# Mutational analysis of a minibinder against a Flavobacteriales ATPase domain protein

The target is a histidine kinase/HSP90-like ATPase domain-containing protein from a Flavobacteriales bacterium.

Target sequence: MTDPNSNLIRYEGLLTSEVRVQLADLLMAIALTNLGSRGDLKKLFGVAVELLDNAQRYCSAGSVSFQWRIQGSELVIEISNLADKADADRLLAIVSSIQSMTAEQIAEAFKQQLQDPAFGEKGGAGLGMLQIARKVGNRITAAVSPESDGAYRCTSQVTTQLRA

Starting binder sequence: MIEISFDSAKFELSSDGSRSIVFKDKDGEDIRLYRDENADGGVTLTFESDKIKLSVTVPSPKNADIVIAVFLRFAAKFLRARSAARKKR

Predicted structure:
Amino acid sequence: MTDPNSNLIRYEGLLTSEVRVQLADLLMAIALTNLGSRGDLKKLFGVAVELLDNAQRYCSAGSVSFQWRIQGSELVIEISNLADKADADRLLAIVSSIQSMTAEQIAEAFKQQLQDPAFGEKGGAGLGMLQIARKVGNRITAAVSPESDGAYRCTSQVTTQLRA
Amino acid sequence: MIEISFDSAKFELSSDGSRSIVFKDKDGEDIRLYRDENADGGVTLTFESDKIKLSVTVPSPKNADIVIAVFLRFAAKFLRARSAARKKR
């Protein structure tokens, strides 16, 4: 009987630039040995790297939780980090918006975000999520729960179909 | 008891009689590396310290050697970065 869930990688801890680079190397090694040389390997690796980059941008002091797992015929990438209320609300808003978009709408939203003069400040998380959606579509979810005074646990999940 | 060196750092390894190895760094803090067999024949590798926990699963033992090598490089770089930070104090 096959296991419907197979956890390929799980990380918990501080997310420094050095850890992020090391995790990226490990992700590539796991992808090459477990997912084969499918055309989607670079796409999925890129998604994982973007999620880690987003988490590092918001994570000033807290632990990050990262998972990369197979669920049936799908690949699920999940990341969890602490953020303040404003950033948590921004994440929920952009993910909710993406969930209602077509591929054409996602591409247009990404192009418009690049043209926005203010995107370089705290708007970078929205650009990262749009870039991910361009690669894998609109199967992105986010959840927020309070963790401590003024801090919220933000969990983002990306699901995509594994190709044969 | 096996002694392993990572660049300019030395660590003592002790086996607890199965598929786990425990390091101790210079400050006596435990760093654990262990390997578990999953029910489906896959292998899970874990690196654990007081600061981080990393686990990876390889569905087949035949493919484990490349992942193990990269996993050990992760461990070595973590230990090197920790050693460099202490030298500056």

All structures and binding outcomes described here are predicted from models of the complex, and none is measured.

1. Looking at R19S, the predicted binding verdict is favorable. Position 19 lies in the binder's second strand, where neither arginine nor serine makes a lasting contact with the target, so the interface does not explain the gain. This variant becomes the best design so far.

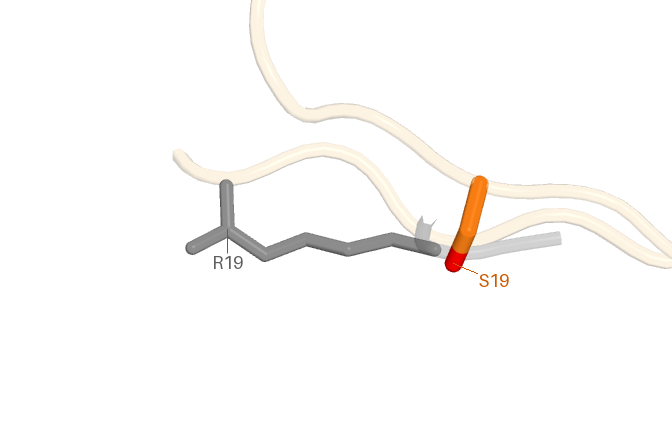
R19S, with no target residue near enough to draw; close-ups show old side chains in gray, new ones in orange and target residues in blue. The close-ups each come from a single predicted structure, whose polar contacts are dashed; a bond that most other predictions lack is treated as absent in the text.

2. The variant with K53R, V67A, F74Y and K77Q has a far lower predicted affinity than the best design so far and is discarded. Before mutation, the backbone of Lys53, in the binder's fifth strand, hydrogen-bonds to target Glu12. In the binder's helix, Val67 rests against target Ala29, Ile30 and Thr33, and Phe74 and Lys77 against Gln22. The variant cannot be placed reliably on the target. Weakened helix packing is plausible, but no single mutation can be blamed.

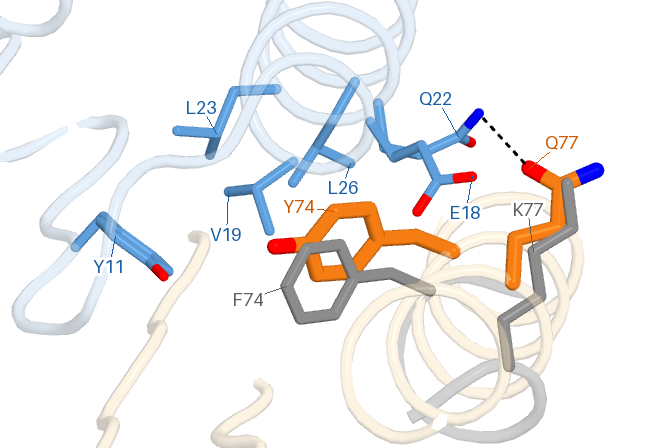
F74Y and K77Q with target Tyr11, Gln22, Leu23 and Leu26.

3. With L54Q and T57E applied to the fifth strand, modelled binding is greatly reduced, and both are dropped. Binder Leu54 had nestled among target Ile9, Tyr11 and Leu26, while Thr57 hydrogen-bonded to the backbones of Asn7 and Leu8. No dependable binding mode remains. A polar amide probably suits that hydrophobic patch poorly, although the glutamate may contribute.

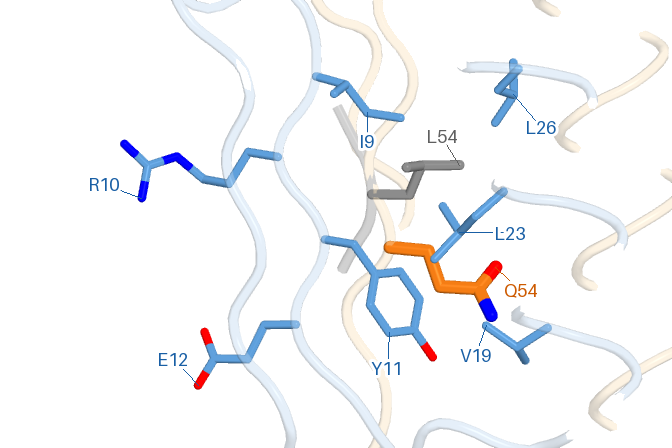
L54Q overlaid on the earlier design's pose, with target Ile9, Tyr11 and Leu26.

4. Predicted binding with S55T and R73L holds about level, and neither is retained. Threonine keeps the backbone hydrogen bond between binder position 55 and target Arg10. In the helix, leucine gives up the salt bridge from Arg73 to target Asp25, which suggests that this bridge is dispensable unless the threonine compensates.

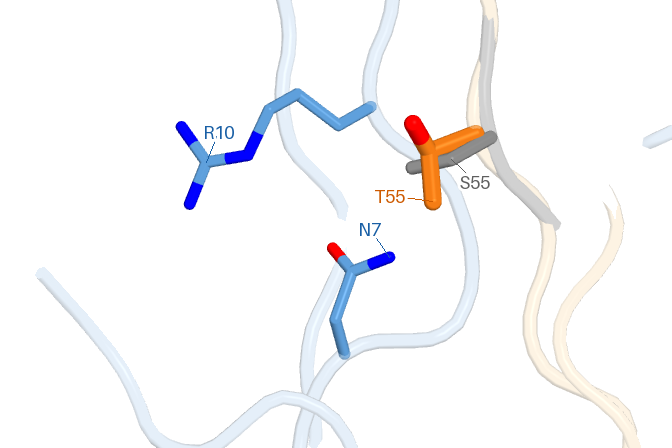
S55T with target Asn7 and Arg10.

5. For T57I and I66Q, the computed verdict is unfavorable, and the pair is set aside. Binder Ile57 still pairs with the backbone of target Leu8 but, lacking a hydroxyl, only leans against Asn7 where threonine formed a hydrogen bond. Helix position 66 trades a glancing contact with target Thr33 for equally faint ones with Ala29 and Leu32. Binder Pro59 also leaves target Asn34, so this end of the interface appears to loosen.

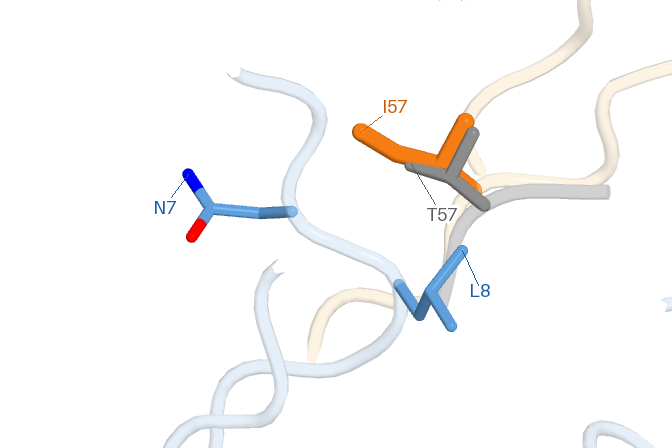
T57I with target Asn7 and Leu8.

6. The K53R and V56Y variant shows a steep fall in predicted affinity and is rejected. Binder Lys53 had paired with target Glu12, and Val56 had fitted against Ile9, Leu26 and Ile30, where the target's strand meets its helix. The new complex is too uncertain to interpret. Tyrosine may be too bulky there, although K53R appears in both this step and step 2 and cannot be cleared.

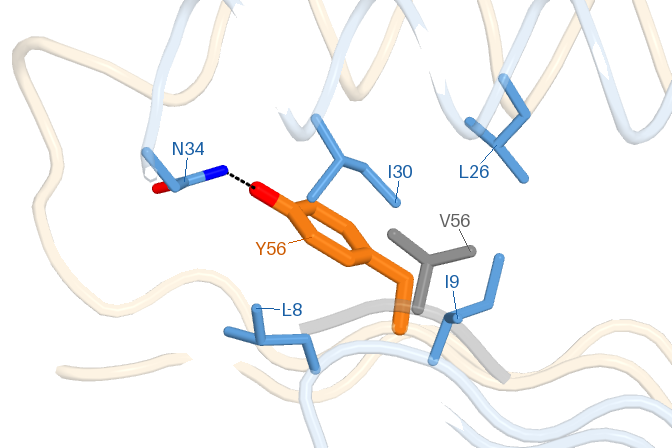
V56Y with target Ile9, Leu26 and Ile30.

7. With K53N and F71L applied, binding is predicted to be reduced, and neither is kept. Binder Asn53 preserves the backbone bond to target Glu12, and Leu71, like the phenylalanine before it, only grazes Leu26. The losses lie elsewhere in the binder's helix: Val67 parts from target Ile30 and Thr33, and Val70 from Asp25. The smaller residue at 71 may alter how the helix sits.

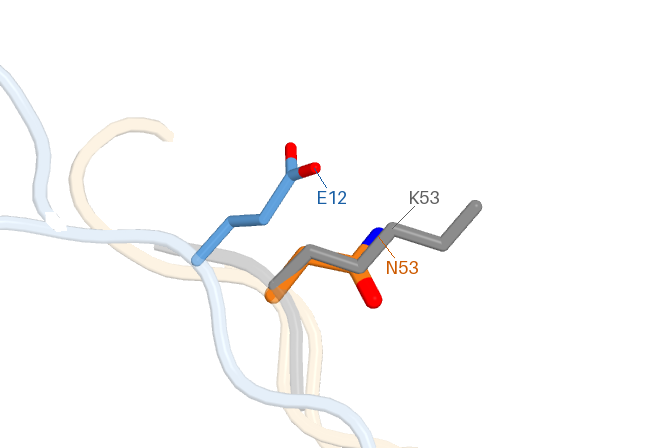
K53N with target Glu12.

8. Modelled binding with L54G worsens sharply, so the leucine stays. Glycine removes the binder side chain that lay against target Ile9, Tyr11 and Leu26, and no convincing complex emerges. This single mutation isolates the importance of position 54, probably both for filling the hydrophobic patch and for keeping the pairing strand ordered.

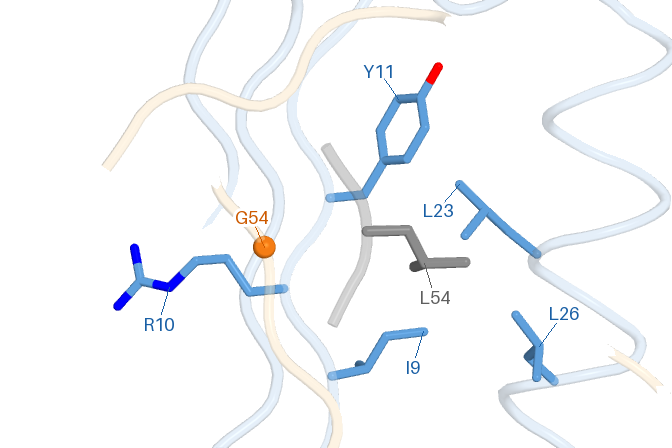
L54G overlaid on the earlier design's pose, with target Ile9, Tyr11 and Leu26.

9. Looking at I52L, V56A, V70F and F71Q, the predicted verdict is unfavorable, and the set is dropped. In the binder's strand, Leu52 keeps target Tyr11 but loses Gly13, and Ala56 only brushes the Ile9, Leu26 and Ile30 surface that valine covered. In the helix, Phe70 adds target Gln22, while Gln71 loses its light touch on Leu26. Binder Leu54, Pro59 and Val67 also shed contacts, consistent with an underfilled interface.

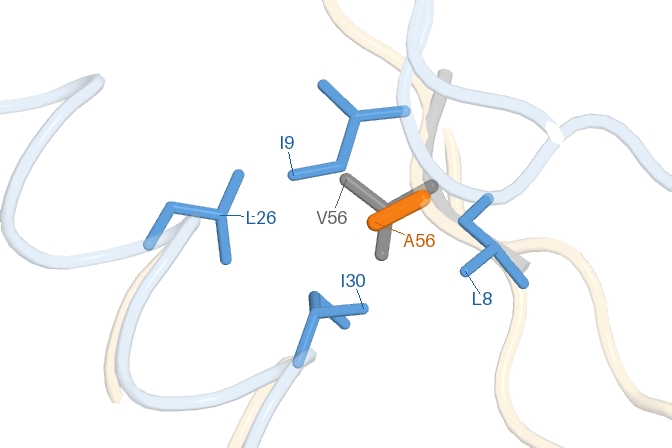
V56A with target Leu8, Ile9, Leu26 and Ile30.

10. The variant carrying K51L, K53D, L54F and R73E has decreased computed affinity and goes no further. Binder positions 51 and 53 keep their contacts, but Phe54 meets only target Tyr11, giving up Ile9 and Leu26. Glu73 replaces the salt bridge to target Asp25 with a like charge. Binder Phe74 gains target Tyr11 as Val67 loses Thr33. Poor fit at 54 and charge repulsion are both possible causes.

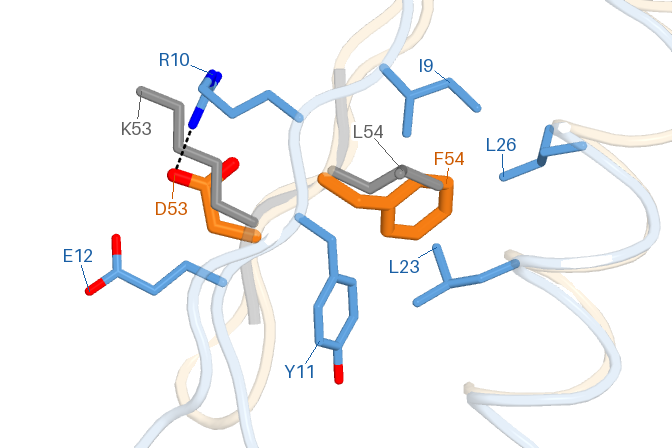
L54F and K53D with target Ile9, Tyr11, Glu12 and Leu26.

11. With K53S applied, predicted binding is essentially maintained, and the best design so far is unchanged. Binder Ser53 makes the same bond to target Glu12 as lysine. Because that bond joins the backbones, the long, charged side chain appears unnecessary.

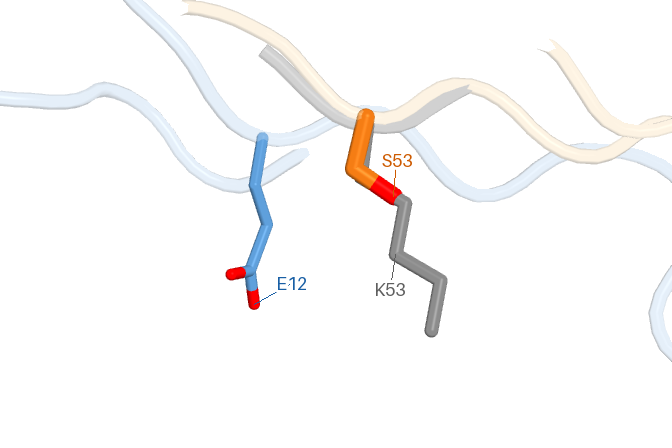
K53S with target Glu12.

12. Binding with I21V, K51D, S55V and R73K is predicted to improve, and this becomes the best design so far. Binder position 21 stays clear of the target, and loop position 51 still skims target Glu12 to Leu14. Val55 keeps the backbone bond to target Arg10, while Lys73 exchanges the Asp25 salt bridge for a faint contact with Gln22. Binder Phe74 gains target Tyr11 and Leu23, and Phe78 gains Val19, although Ile52 loses Gly13 and Val56 loses Ile9. Closer aromatic packing and valine's preference for strands may both help, but no mutation is isolated.

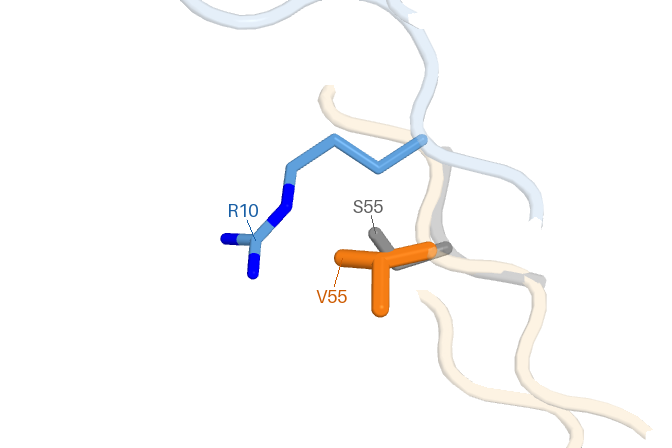
S55V with target Arg10.

13. For L54I, V55E, S60N and F74M, the modelled verdict is unfavorable, and none is adopted. Binder Ile54 retains only target Tyr11, and Met74 trades Tyr11 and Leu23 for Leu26. Loop position 60 remains marginal, while binder Thr57 and Lys77 lose target Asn7 and Gln22. New polar links form, a salt bridge from Glu55 to target Arg10 and a hydrogen bond from Asn63 to the Thr33 backbone, but apparently do not repay the losses.

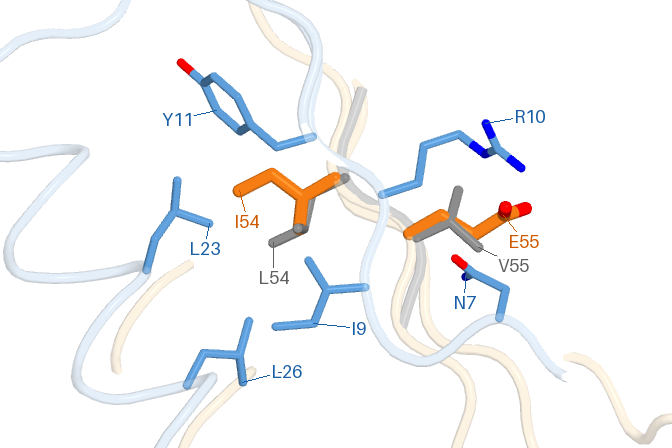
L54I and V55E with target Ile9, Arg10, Tyr11 and Leu26.

14. The variant with S8D, L54I, V55Q and V58A has lower predicted affinity and is not retained. Binder position 8 stays off the interface, Gln55 keeps the backbone bond to target Arg10, and Ala58 loses a slight contact with Asn34. Ile54 again misses target Ile9 and Leu26, suggesting that leucine's shape matters as well as its hydrophobicity. Binder Phe74 also withdraws from target Tyr11 and Leu23, and Val70 from Asp25.

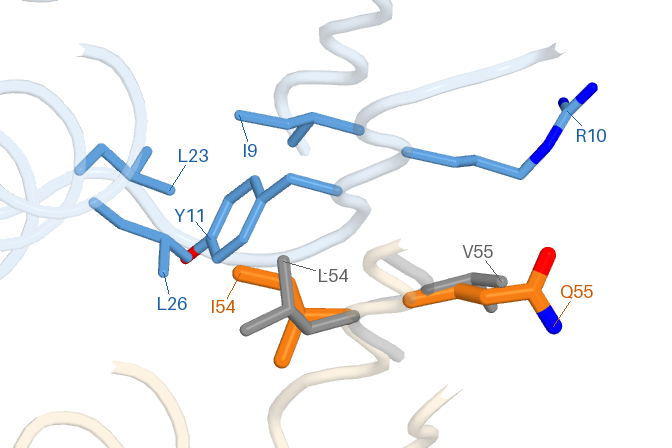
L54I and V55Q with target Ile9, Arg10, Tyr11 and Leu26.

15. With V55K and F74L applied, binding is expected to be reduced, and both are discarded. Binder Lys55 maintains the backbone pairing but places a positive charge near target Arg10. Leu74, like methionine earlier, touches target Gln22 and Leu26 but misses Tyr11 and Leu23, although binder Phe78 now reaches Tyr11. Either the added charge or the missing ring could be responsible.

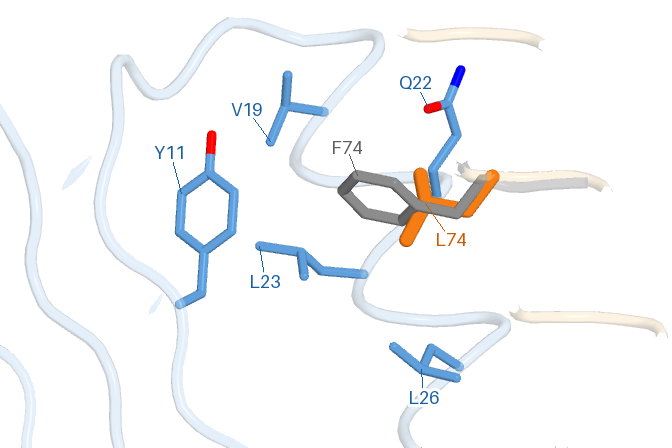
F74L with target Tyr11, Gln22, Leu23 and Leu26.

16. Computed binding with E29N and N63A improves, and both enter the best design so far. Position 29, in the binder's third strand, has no persistent target contact either way. Ala63 sits against target Thr33 as asparagine did, while binder Val56 regains target Ile9 and Pro59 loses Leu8. Alanine may stabilize the start of the helix, but the contacts offer only a partial explanation.

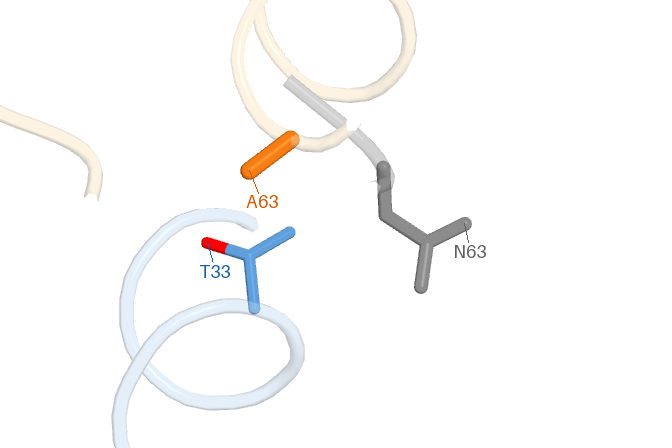
N63A with target Thr33.

17. Looking at L54D, V67L, V70E and F78D, the predicted verdict is strongly unfavorable, and the variant is abandoned. Binder Leu54 had covered its hydrophobic patch, Val67 target Ala29 and Ile30, and Val70 Asp25, Leu26 and Ala29, with Phe78 lightly touching Tyr11 and Val19. No trustworthy arrangement is found afterwards. Burying carboxylates on this largely nonpolar surface, one beside target Asp25, is probably costly.

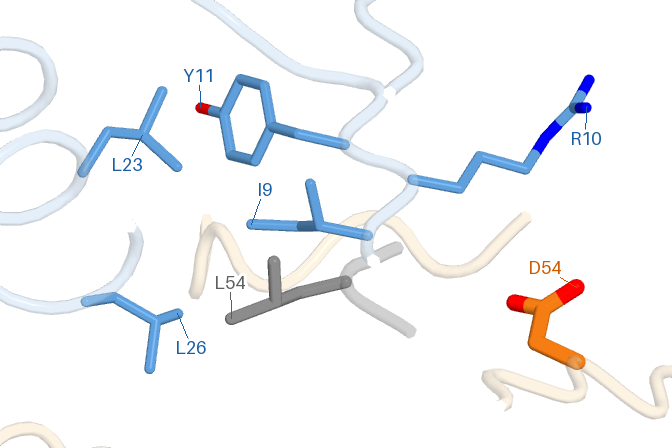
L54D overlaid on the earlier design's pose, with target Ile9, Tyr11 and Leu26.

The best design overall is that of step 16, which carries R19S, I21V, E29N, K51D, S55V, N63A and R73K. It is predicted to bind far better than the starting design, through a confidently modelled interface.

Final binder sequence: MIEISFDSAKFELSSDGSSSVVFKDKDGNDIRLYRDENADGGVTLTFESDDIKLVVTVPSPKAADIVIAVFLKFAAKFLRARSAARKKR

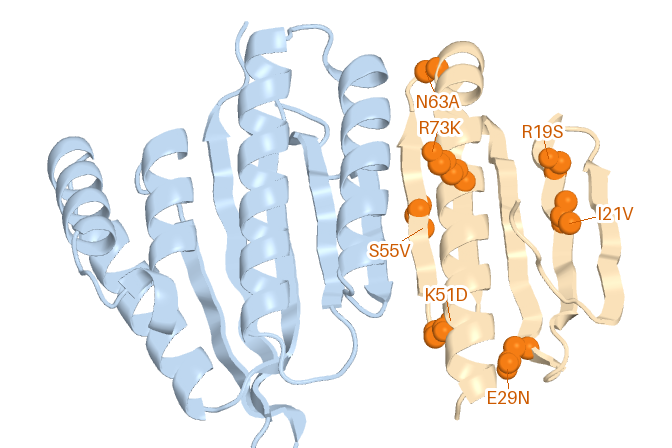
The final complex, with the target in pale blue, the binder in pale orange and side chains that differ from the start as orange spheres.

For this target, the predictions favor a binder strand whose positions 53, 55 and 57 pair through the backbone with target Glu12, Arg10 and Leu8. Lysine or serine serves at 53, and the best design has valine at 55 and threonine at 57. The intervening side chains are best hydrophobic and closely fitted: Ile52 on target Tyr11, Val56 on Ile9, Leu26 and Ile30, and, most clearly, Leu54 on Ile9, Tyr11 and Leu26.

Along the binder's helix, the predictions favor compact nonpolar residues, Ala63, Ile66, Val67 and Val70, against the target helix from Asp25 to Thr33. Phe74 spans target Tyr11, Gln22 and Leu23, with Lys77 also resting on Gln22. Salt bridges to target Asp25 or Arg10 appear unnecessary. The models argue against replacing Leu54, shrinking or enlarging Val56, substituting Phe74 and placing charge on the buried face, although only the evidence for position 54 includes a mutation tested alone.